# Side-chain changes in a minibinder against a chorismate pyruvate-lyase family protein

The surface this binder covers runs across the target's N-terminal helices, over a short loop between them and onto a nearby strand, mixing hydrophobic and charged side chains. The target is a chorismate pyruvate-lyase family protein from Streptomycetaceae, and the binder is a 64-residue design with two helices.

Target sequence: MSEAASLATDSVTRMLLASDGSTTRLLQAITGQPLTVLVDMQNEVRVATLPEEVRAVLGLRDGDAVVERRSRLLTPDRSVVSVNHVVLDPVALAGNGAPSRTVPIGVQLREHQVPQFREALDSGNGVWPLEGASTPCAFKAYVIHDARGGRTYVHESFNPRIVRPCRHHGVGSQPR

Starting binder: SDLIERLIELQEMIDEKFEEIEEAASNGDDDDGGKDELLELIEELIELYEEYNKVVREYVRQQQ

Co-folded model of the target and the binder:
């Protein structure tokens, strides 16, 4: 592995965490591999059943209904690249449908001239959910705001065997 | 609003940079010149996203 490839790997994590939700297309561009989506569940649920951090950002009442989706992004050899959690409020669902995991959010905004904006909530290292141990992984969470006031919560965790976790801790950490 | 117009402008710049990265990443030769170019494009894209996020945060603040 060349030093150039190693530096690009660290920069790829930084780019993925900074991005506005275009991670599928970015990963396809950097790796040269087509990626596919596997939807694990998509159901209407009550706000009360959601984690507190999701309830707080949606600003809905416990009895309100939302659409919750959990999915995985797969390589051609069926390795899981990411585990994804999306929650759409009713306004977002009516206006936009589920966010596409294969179309960059920026392309959607330019193509439709509709102001959809990503508000960053958190990013860094979390726990990779598909292994039993506390394996760290890079993650990001954000809220998409649409022109009608609809909100979509998104949480993306990246497989640490494919996307290097952040170097926020230890020697050389540069939070700035 | 002025912030919405700025967000649209930033998104256009981000899309252009993304295309530059896609082209640079698809080149077959991974020499030092190619590495430097790709890394610089990635850093430029990160800076554009950071500006975009800052403008979005201001927009959300004004809606409160």
């Amino acid at each position: 592995m060349s030093e150039a490839a190693s530096l690009a790997t660290d920069s790829v994590t930084r780019m993925l965490l900074a991005s506005d939700g275009s991670t599928t297309r970015l990963l396809q561009a950097i790796t040269g591999q087509p990626l596919t989506v596997l939807v694990d569940m998509q159901n209407e649920v009550r706000v009360a059943t959601l984690p507190e951090e999701v309830r707080a950002v949606l600003g809905l009442r416990d009895g309100d209904a939302v659409v919750e989706r959990r999915s995985r992004l797969l390589t051609p050899d069926r390795s899981v690249v990411s585990v994804n959690h999306v929650v759409l409020d009713p306004v977002a669902l009516a206006g936009n449908g589920a966010p596409s995991r294969t179309v960059p959010i920026g392309v959607q905004l330019r193509e439709h001239q509709v102001p959809q904006f990503r508000e960053a909530l958190d990013s860094g290292n979390g726990v990779w959910p598909l292994e039993g141990a506390s394996t760290p992984c890079a993650f990001k969470a954000y809220v998409i705001h649409d022109a009608r006031g609809g909100r979509t919560y998104v949480h993306e965790s990246f497989n640490p065997r494919i996307v290097r976790p952040c170097r926020h801790h230890g020697v050389g950490s540069q939070p700035r | 609003s002025d912030l919405i117009e700025r967000l649209i402008e930033l998104q256009e710049m981000i899309d252009e940079k993304f295309e530059e990265i896609e082209e640079a990443a698809s080149n077959g030769d991974d020499d030092d010149g190619g590495k430097d170019e790709l890394l610089e494009l990635i850093e430029e894209l990160i800076e554009l996203y950071e500006e975009y996020n800052k403008v979005v945060r201001e927009y959300v603040r004004q809606q409160q």

All structures and outcomes here are computed, and none comes from an experiment. Each variant is made from the working design, the best so far, and compared with it.

## Ile46 to Gln

Ile46, on the binder's second helix, rests against the target's Arg14 and Met15. With Gln there, the modelled interface deteriorates, and the binder has no reliable placement. A polar amide is probably a poor partner for methionine and the aliphatic stem of arginine.

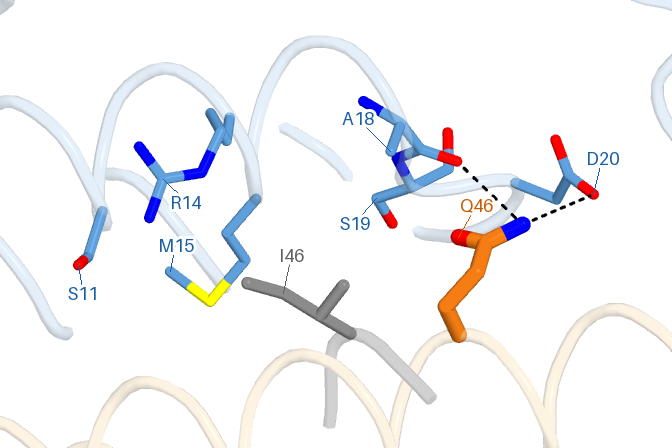
Ile46 to Gln beside the target's Arg14 and Met15, with the old side chain gray, the new one orange and target residues blue. The close-ups each come from a single predicted structure, whose polar contacts are dashed; the description keeps to bonds found in a majority of the models.

## Glu43 to Thr, Leu45 to Ile and Asn53 to Phe

On the target, Glu43 forms a salt bridge with Arg14, Leu45 touches Met15, and Asn53 hydrogen-bonds to Arg118 and the Ala18 backbone. Changing all three makes the modelled interface deteriorate. The pose is too uncertain to show new contacts or single out a cause, so the starting design stays.

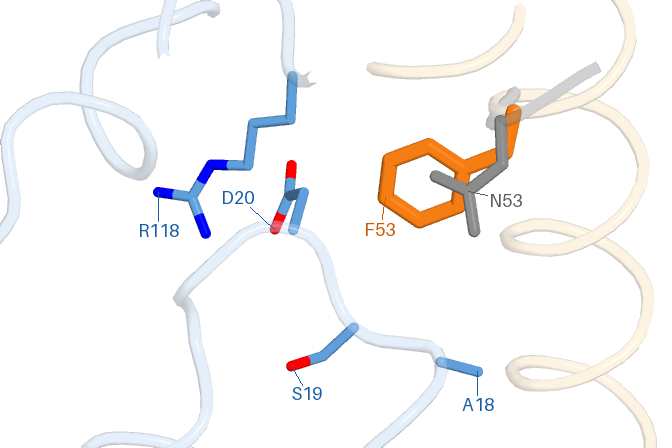
Asn53 to Phe near the target's Ala18, Asp20 and Arg118.

## Ala25 to Phe and Val56 to Gln

Ala25, on the first helix, only grazes the target's Ala29 and Ile30, while Val56 lies against its Phe117 and Glu119. The modelled interface improves, and both changes are kept.

Phe25 now packs against Ala29 and Ile30, plausibly filling space that alanine leaves empty. Gln56 retains Phe117 and adds a hydrogen bond to the target's Gln116 backbone. Either could account for the gain.

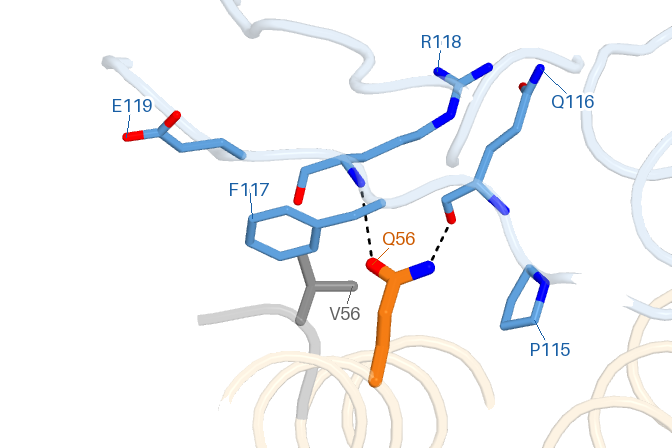
Val56 to Gln alongside the target's Gln116, Phe117 and Glu119.

## Gln11 to Ile and Glu22 to Arg

Gln11 makes marginal contact with the target's Asp20 and Arg110, and Glu22 pairs with its Arg25. Here the modelled interface deteriorates, so neither change stays.

Ile11 finds no stable partner, and Arg22 leans on the target's Ala29. Placing a positive charge near Arg25 may be the cost, even though the binder's Asp15 takes up a salt bridge with it.

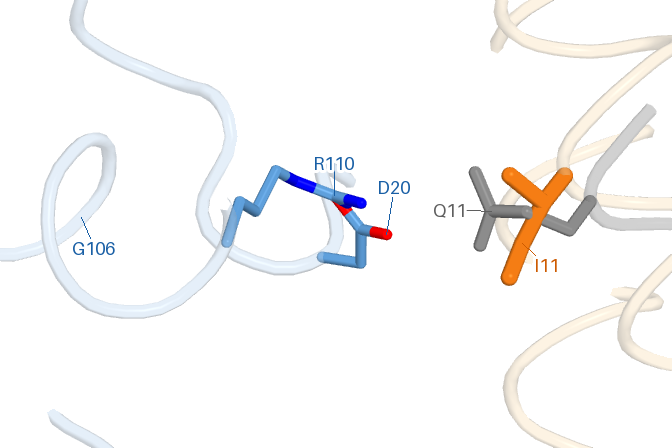
Gln11 to Ile near the target's Asp20 and Arg110.

## Tyr52 to Ser

Tyr52, on the second helix, just brushes the target's Asp20. Serine improves the modelled interface and enters the working design.

Ser52 hydrogen-bonds to Asp20, suggesting that a short hydroxyl side chain suits this carboxylate better than a bulky ring. The binder also shifts, gaining some contacts and losing others, so the benefit may not be purely local.

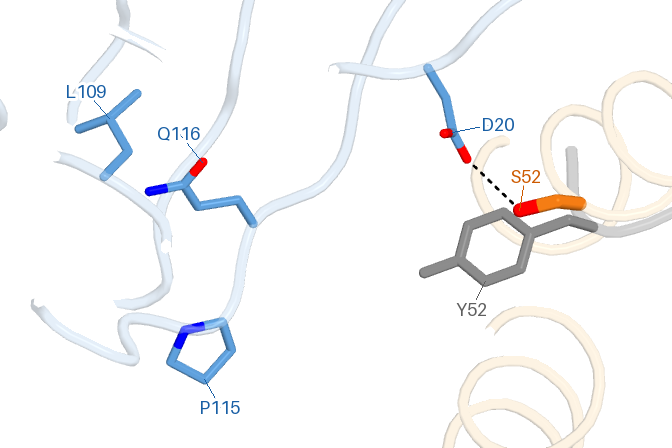
Tyr52 to Ser beside the target's Asp20.

## Leu7 to Trp and Ile14 to Lys

The binder's Leu7 sits against the target's Phe117, and Ile14 scarcely reaches its Asp20. Together these first-helix changes improve the modelled interface and are carried forward.

Trp7 offers Phe117 a broader aromatic surface, while Lys14 forms a salt bridge with Asp20. Both look favorable, though this variant cannot separate them.

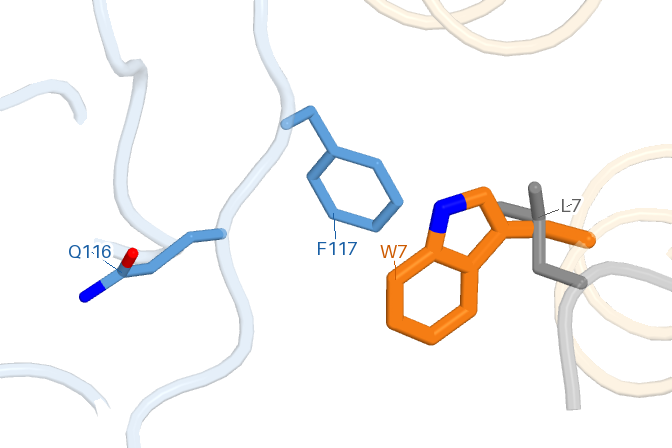
Leu7 to Trp next to the target's Gln116 and Phe117.

## Lys14 to Ile and Asp36 to Tyr

Lys14 holds the salt bridge to the target's Asp20, whereas Asp36 has no consistent partner. The modelled interface comes out about level, and the working design stands.

Ile14 makes no lasting contact, and Tyr36 settles on the target's Ala4. The pose shifts too, moving Trp7 from Phe117 to the target's Gln113 and Val114. A gain and a loss may be cancelling.

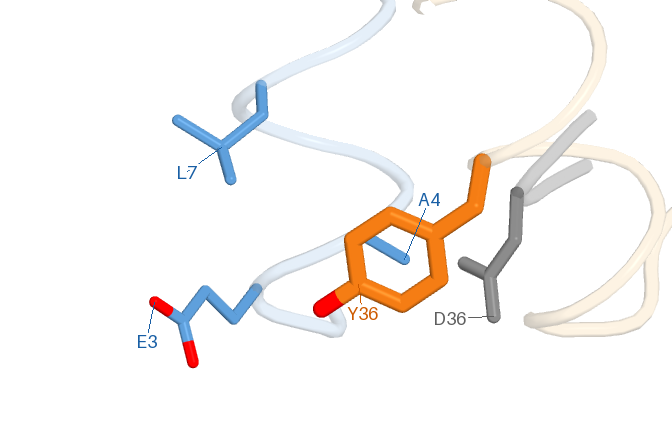
Asp36 to Tyr near the target's Glu3, Ala4 and Leu7.

## Lys14 to Ile

This time Lys14, the partner of the target's Asp20, is replaced alone. The modelled interface deteriorates, and lysine stays.

Ile14 hardly reaches Asp20 and cannot complement its charge, which argues that the salt bridge matters. The previous variant differs only by Tyr36, so that tyrosine apparently offsets the loss.

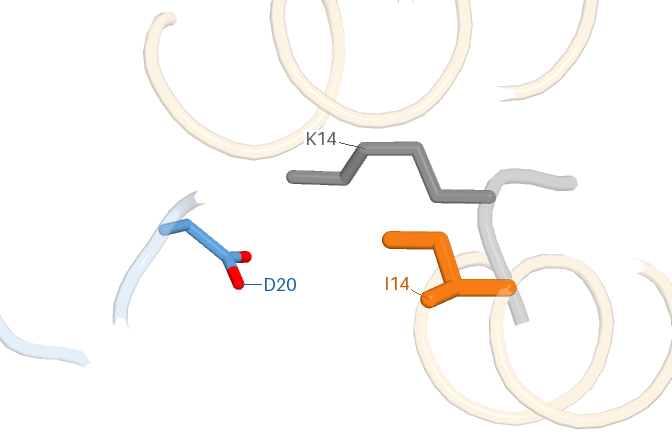
Lys14 to Ile facing the target's Asp20.

## Phe25 to Asp, Leu38 to Glu and Tyr49 to Phe

Phe25 covers the target's Leu7, Ala29 and Ile30, Leu38 also meets that leucine, and Tyr49 lies over the target's Ala18 and Ser19. The modelled interface deteriorates sharply, and the variant is dropped.

Neither Asp25 nor Glu38 holds a contact, while Phe49 keeps the tyrosine's partners and adds the target's Leu26. Putting carboxylates against a hydrophobic patch is the likeliest problem, although the lost hydroxyl could contribute.

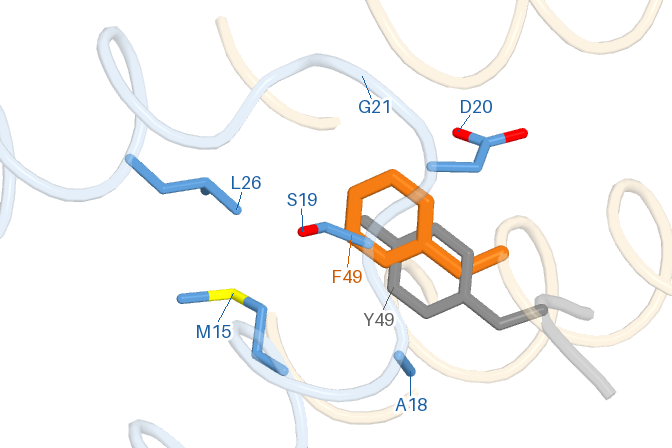
Tyr49 to Phe near the target's Ala18, Ser19 and Leu26.

## Phe25 to Gln, Leu45 to Asn and Tyr49 to Phe

Phe25 and Tyr49 start from the same contacts, and Leu45 rests on the target's Met15. A large deterioration of the modelled interface follows, so nothing is kept.

Gln25 only skims the target's Ala29. Asn45 still meets Met15 but offers it a polar group, and Phe49 touches Met15, Ala18 and Ser19. Lost hydrophobic packing is again plausible, but both this variant and the previous one contain Phe49, so it cannot be cleared.

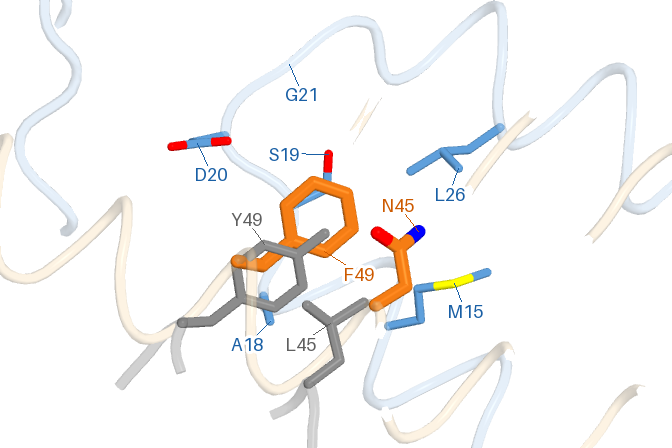
Tyr49 to Phe and Leu45 to Asn around the target's Met15, Ala18 and Ser19.

## Ile46 to Lys and Arg57 to Lys

Ile46 packs against the target's Arg14 and Met15, while Arg57 has no regular contact. With lysine at both, the modelled interface deteriorates badly, and the working design is unchanged.

No dependable pose emerges. Lys46 is the stronger suspect, since it brings a positive charge beside Arg14 and, like Gln earlier, removes a hydrophobic side chain.

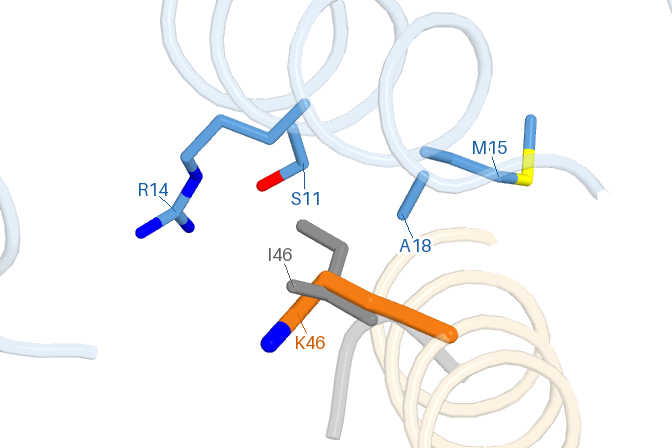
Ile46 to Lys beside the target's Arg14 and Met15.

## Phe18 to Lys, Ile42 to Gln and Tyr49 to Ser

Phe18 lies on the target's Arg25 and Leu26, Ile42 on its Ser11 and Met15, and Tyr49 on its Ala18 and Ser19. The modelled interface deteriorates greatly, and all three changes are discarded.

The binder's placement becomes uncertain. Lys18 may repel Arg25, and Gln42 and Ser49 probably sacrifice packing, but their shares are unknown.

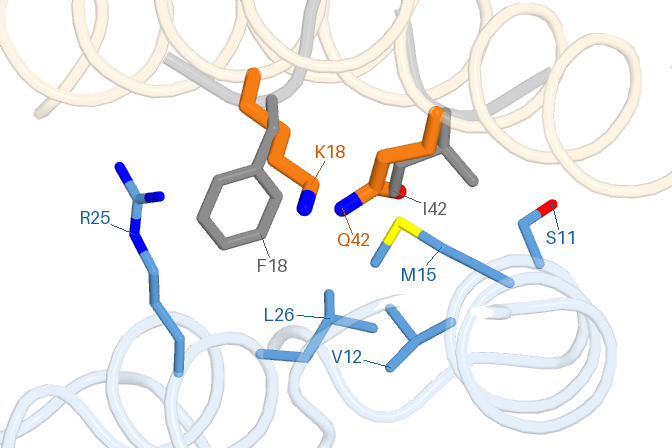
Phe18 to Lys and Ile42 to Gln near the target's Met15, Arg25 and Leu26, with the variant superimposed on the earlier design's pose.

## Glu12 to Ala and Glu22 to Phe

Glu12 has no persistent target contact, and Glu22 bridges to the target's Arg25. Little changes in the modelled interface, and the variant is not adopted.

Ala12 stays out of contact, Phe22 rests on the target's Ala29, and the binder's Glu19 takes over the salt bridge. Glu22 thus seems replaceable, at least when a neighboring acid steps in and no positive charge is added.

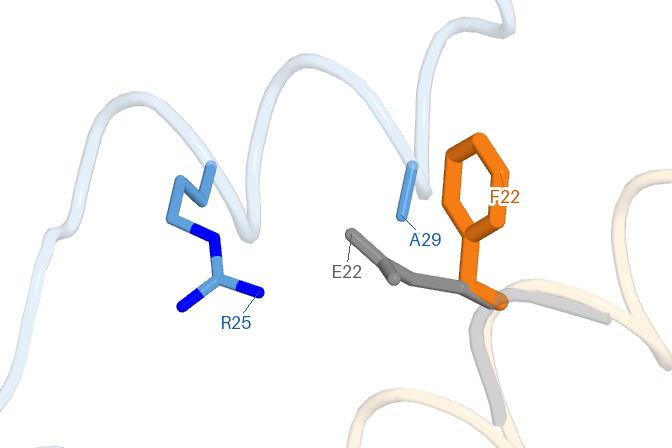
Glu22 to Phe near the target's Arg25 and Ala29.

## Asp36 to Tyr and Asn53 to Trp

Asp36 still lacks a partner, and Asn53 hydrogen-bonds to the backbone of the target's Ala18. This pair improves the modelled interface and joins the working design.

Tyr36 again contacts the target's Ala4. Trp53 preserves the backbone bond and spreads across the target's Ser19, Asp20, Arg118, Glu119, Ala120 and Gln174. An indole can donate a hydrogen bond while burying a wide surface, which may explain the fit, but Tyr36 could share the credit.

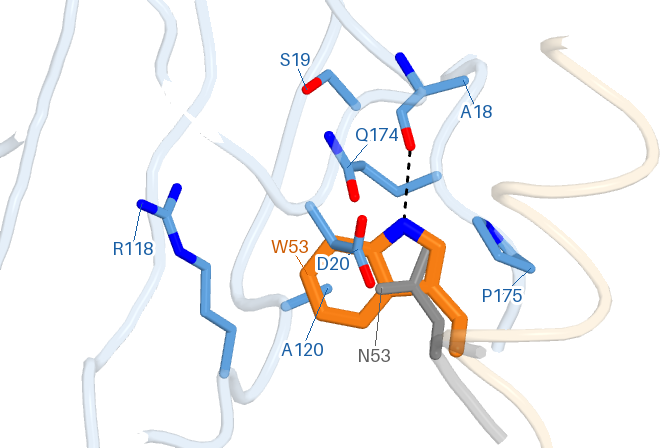
Asn53 to Trp among the target's Ala18, Ser19, Asp20, Arg118 and Ala120.

## Ile21 to Tyr and Tyr59 to Trp

Ile21 touches the target's Met15, and Tyr59 its Phe117. Enlarging both causes the modelled interface to deteriorate, so the originals remain.

The new rings keep the same partners, but the binder's Phe25 loses its packing on the target's Val12, Ala29 and Ile30. Tyr21, one helical turn away, may be crowding it out.

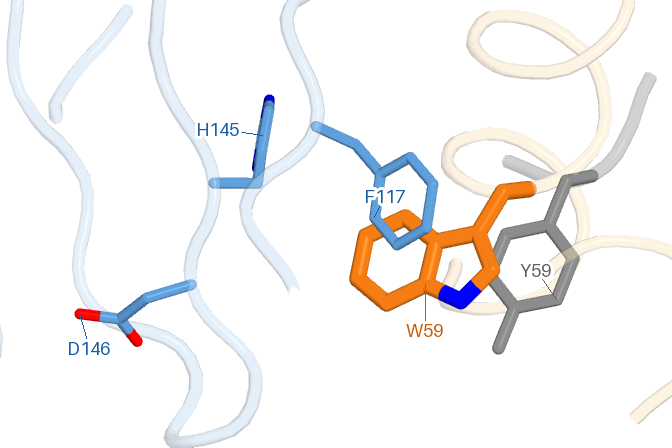
Tyr59 to Trp near the target's Phe117 and His145.

## Phe18 to Glu, Arg57 to Asp and Val60 to Leu

Phe18 contacts the target's Arg25, Leu26 and Ala29, Arg57 hydrogen-bonds to its Pro175 backbone, and Val60 has no steady partner. The result is an improved modelled interface, and all three changes are retained.

Glu18 still packs against Arg25 and Leu26 and adds a salt bridge to Arg25. Asp57 pairs with the target's Arg176, and Leu60 reaches its Phe117, Glu119 and His145. Better charge matching and longer reach are both plausible contributors.

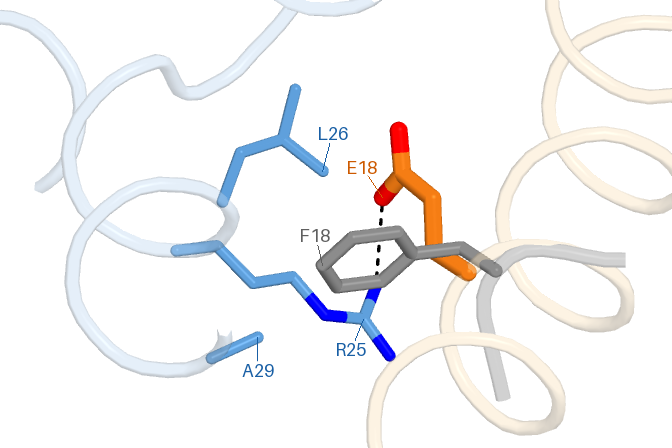
Phe18 to Glu beside the target's Arg25, Leu26 and Ala29.

## Glu43 to Ser and Gln56 to Asn

Glu43 pairs with the target's Arg14. Gln56 rests on its Phe117 and hydrogen-bonds to Asp20 and the Arg118 backbone. The modelled interface holds roughly steady, leaving the working design in place.

Ser43 gives up the salt bridge, while Asn56 preserves the glutamine's interactions and also packs on Arg118. That bridge may be dispensable, unless Asn56 is masking its loss.

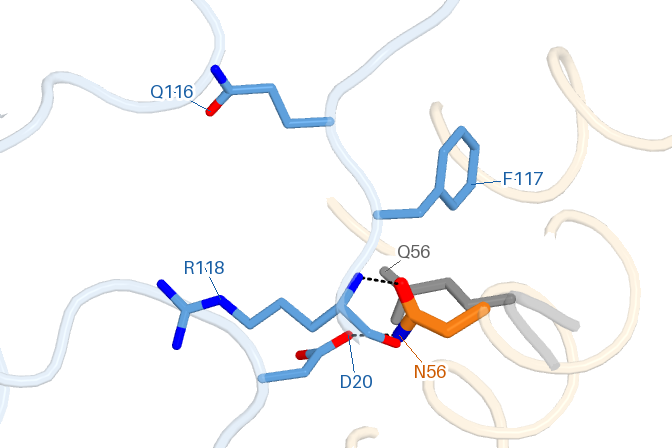
Gln56 to Asn near the target's Asp20, Phe117 and Arg118.

## The final design

The best design is the variant that introduces Glu18, Asp57 and Leu60. It also carries Trp7, Lys14, Phe25, Tyr36, Ser52, Trp53 and Gln56. Its modelled interface is confidently predicted and greatly improved over the start.

Final binder: SDLIERWIELQEMKDEKEEEIEEAFSNGDDDDGGKYELLELIEELIELYEESWKVQDEYLRQQQ

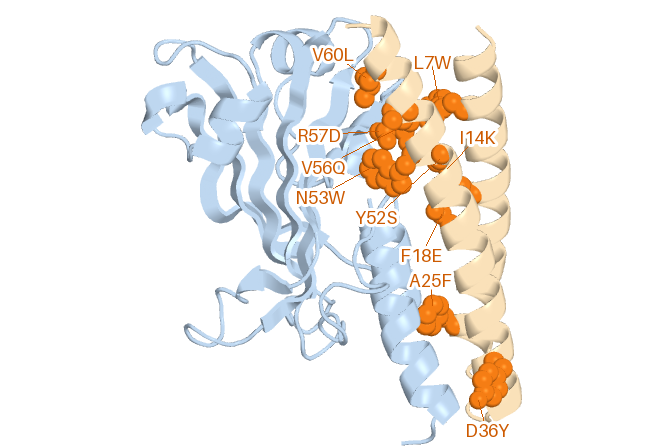
The whole final complex, with the target pale blue, the binder pale orange and side chains that differ from the start as orange spheres.

## What this target wants from a binder

The predictions favor a hydrophobic center over the target's N-terminal helices. Binder residues Ile21, Ile42, Leu45 and Ile46 surround the target's Met15, Phe25 covers its Val12, Ala29 and Ile30, and Tyr49 lies on its Ala18 and Ser19. Polar or charged replacements in this center accompany the largest losses, though only position 46 is tested alone. Extra bulk at 21 also looks risky.

Around that center, the models prefer complementary polar groups. The target's Asp20 takes a lysine at binder position 14 and a small hydrogen-bond donor at 52, both supported by single changes, plus an amide at 56. Its Arg25 and Arg176 suit acids at 18 and 57, and positive charges facing its arginines are best avoided. Glu22 and Glu43 appear more negotiable.

Farther out, the predictions favor large side chains with a surface to lie on: Trp53 between the target's loop and strand, Trp7 and Leu60 at its Phe117, and Tyr36 at its Ala4. These arrive alongside other changes, so their individual value is less certain.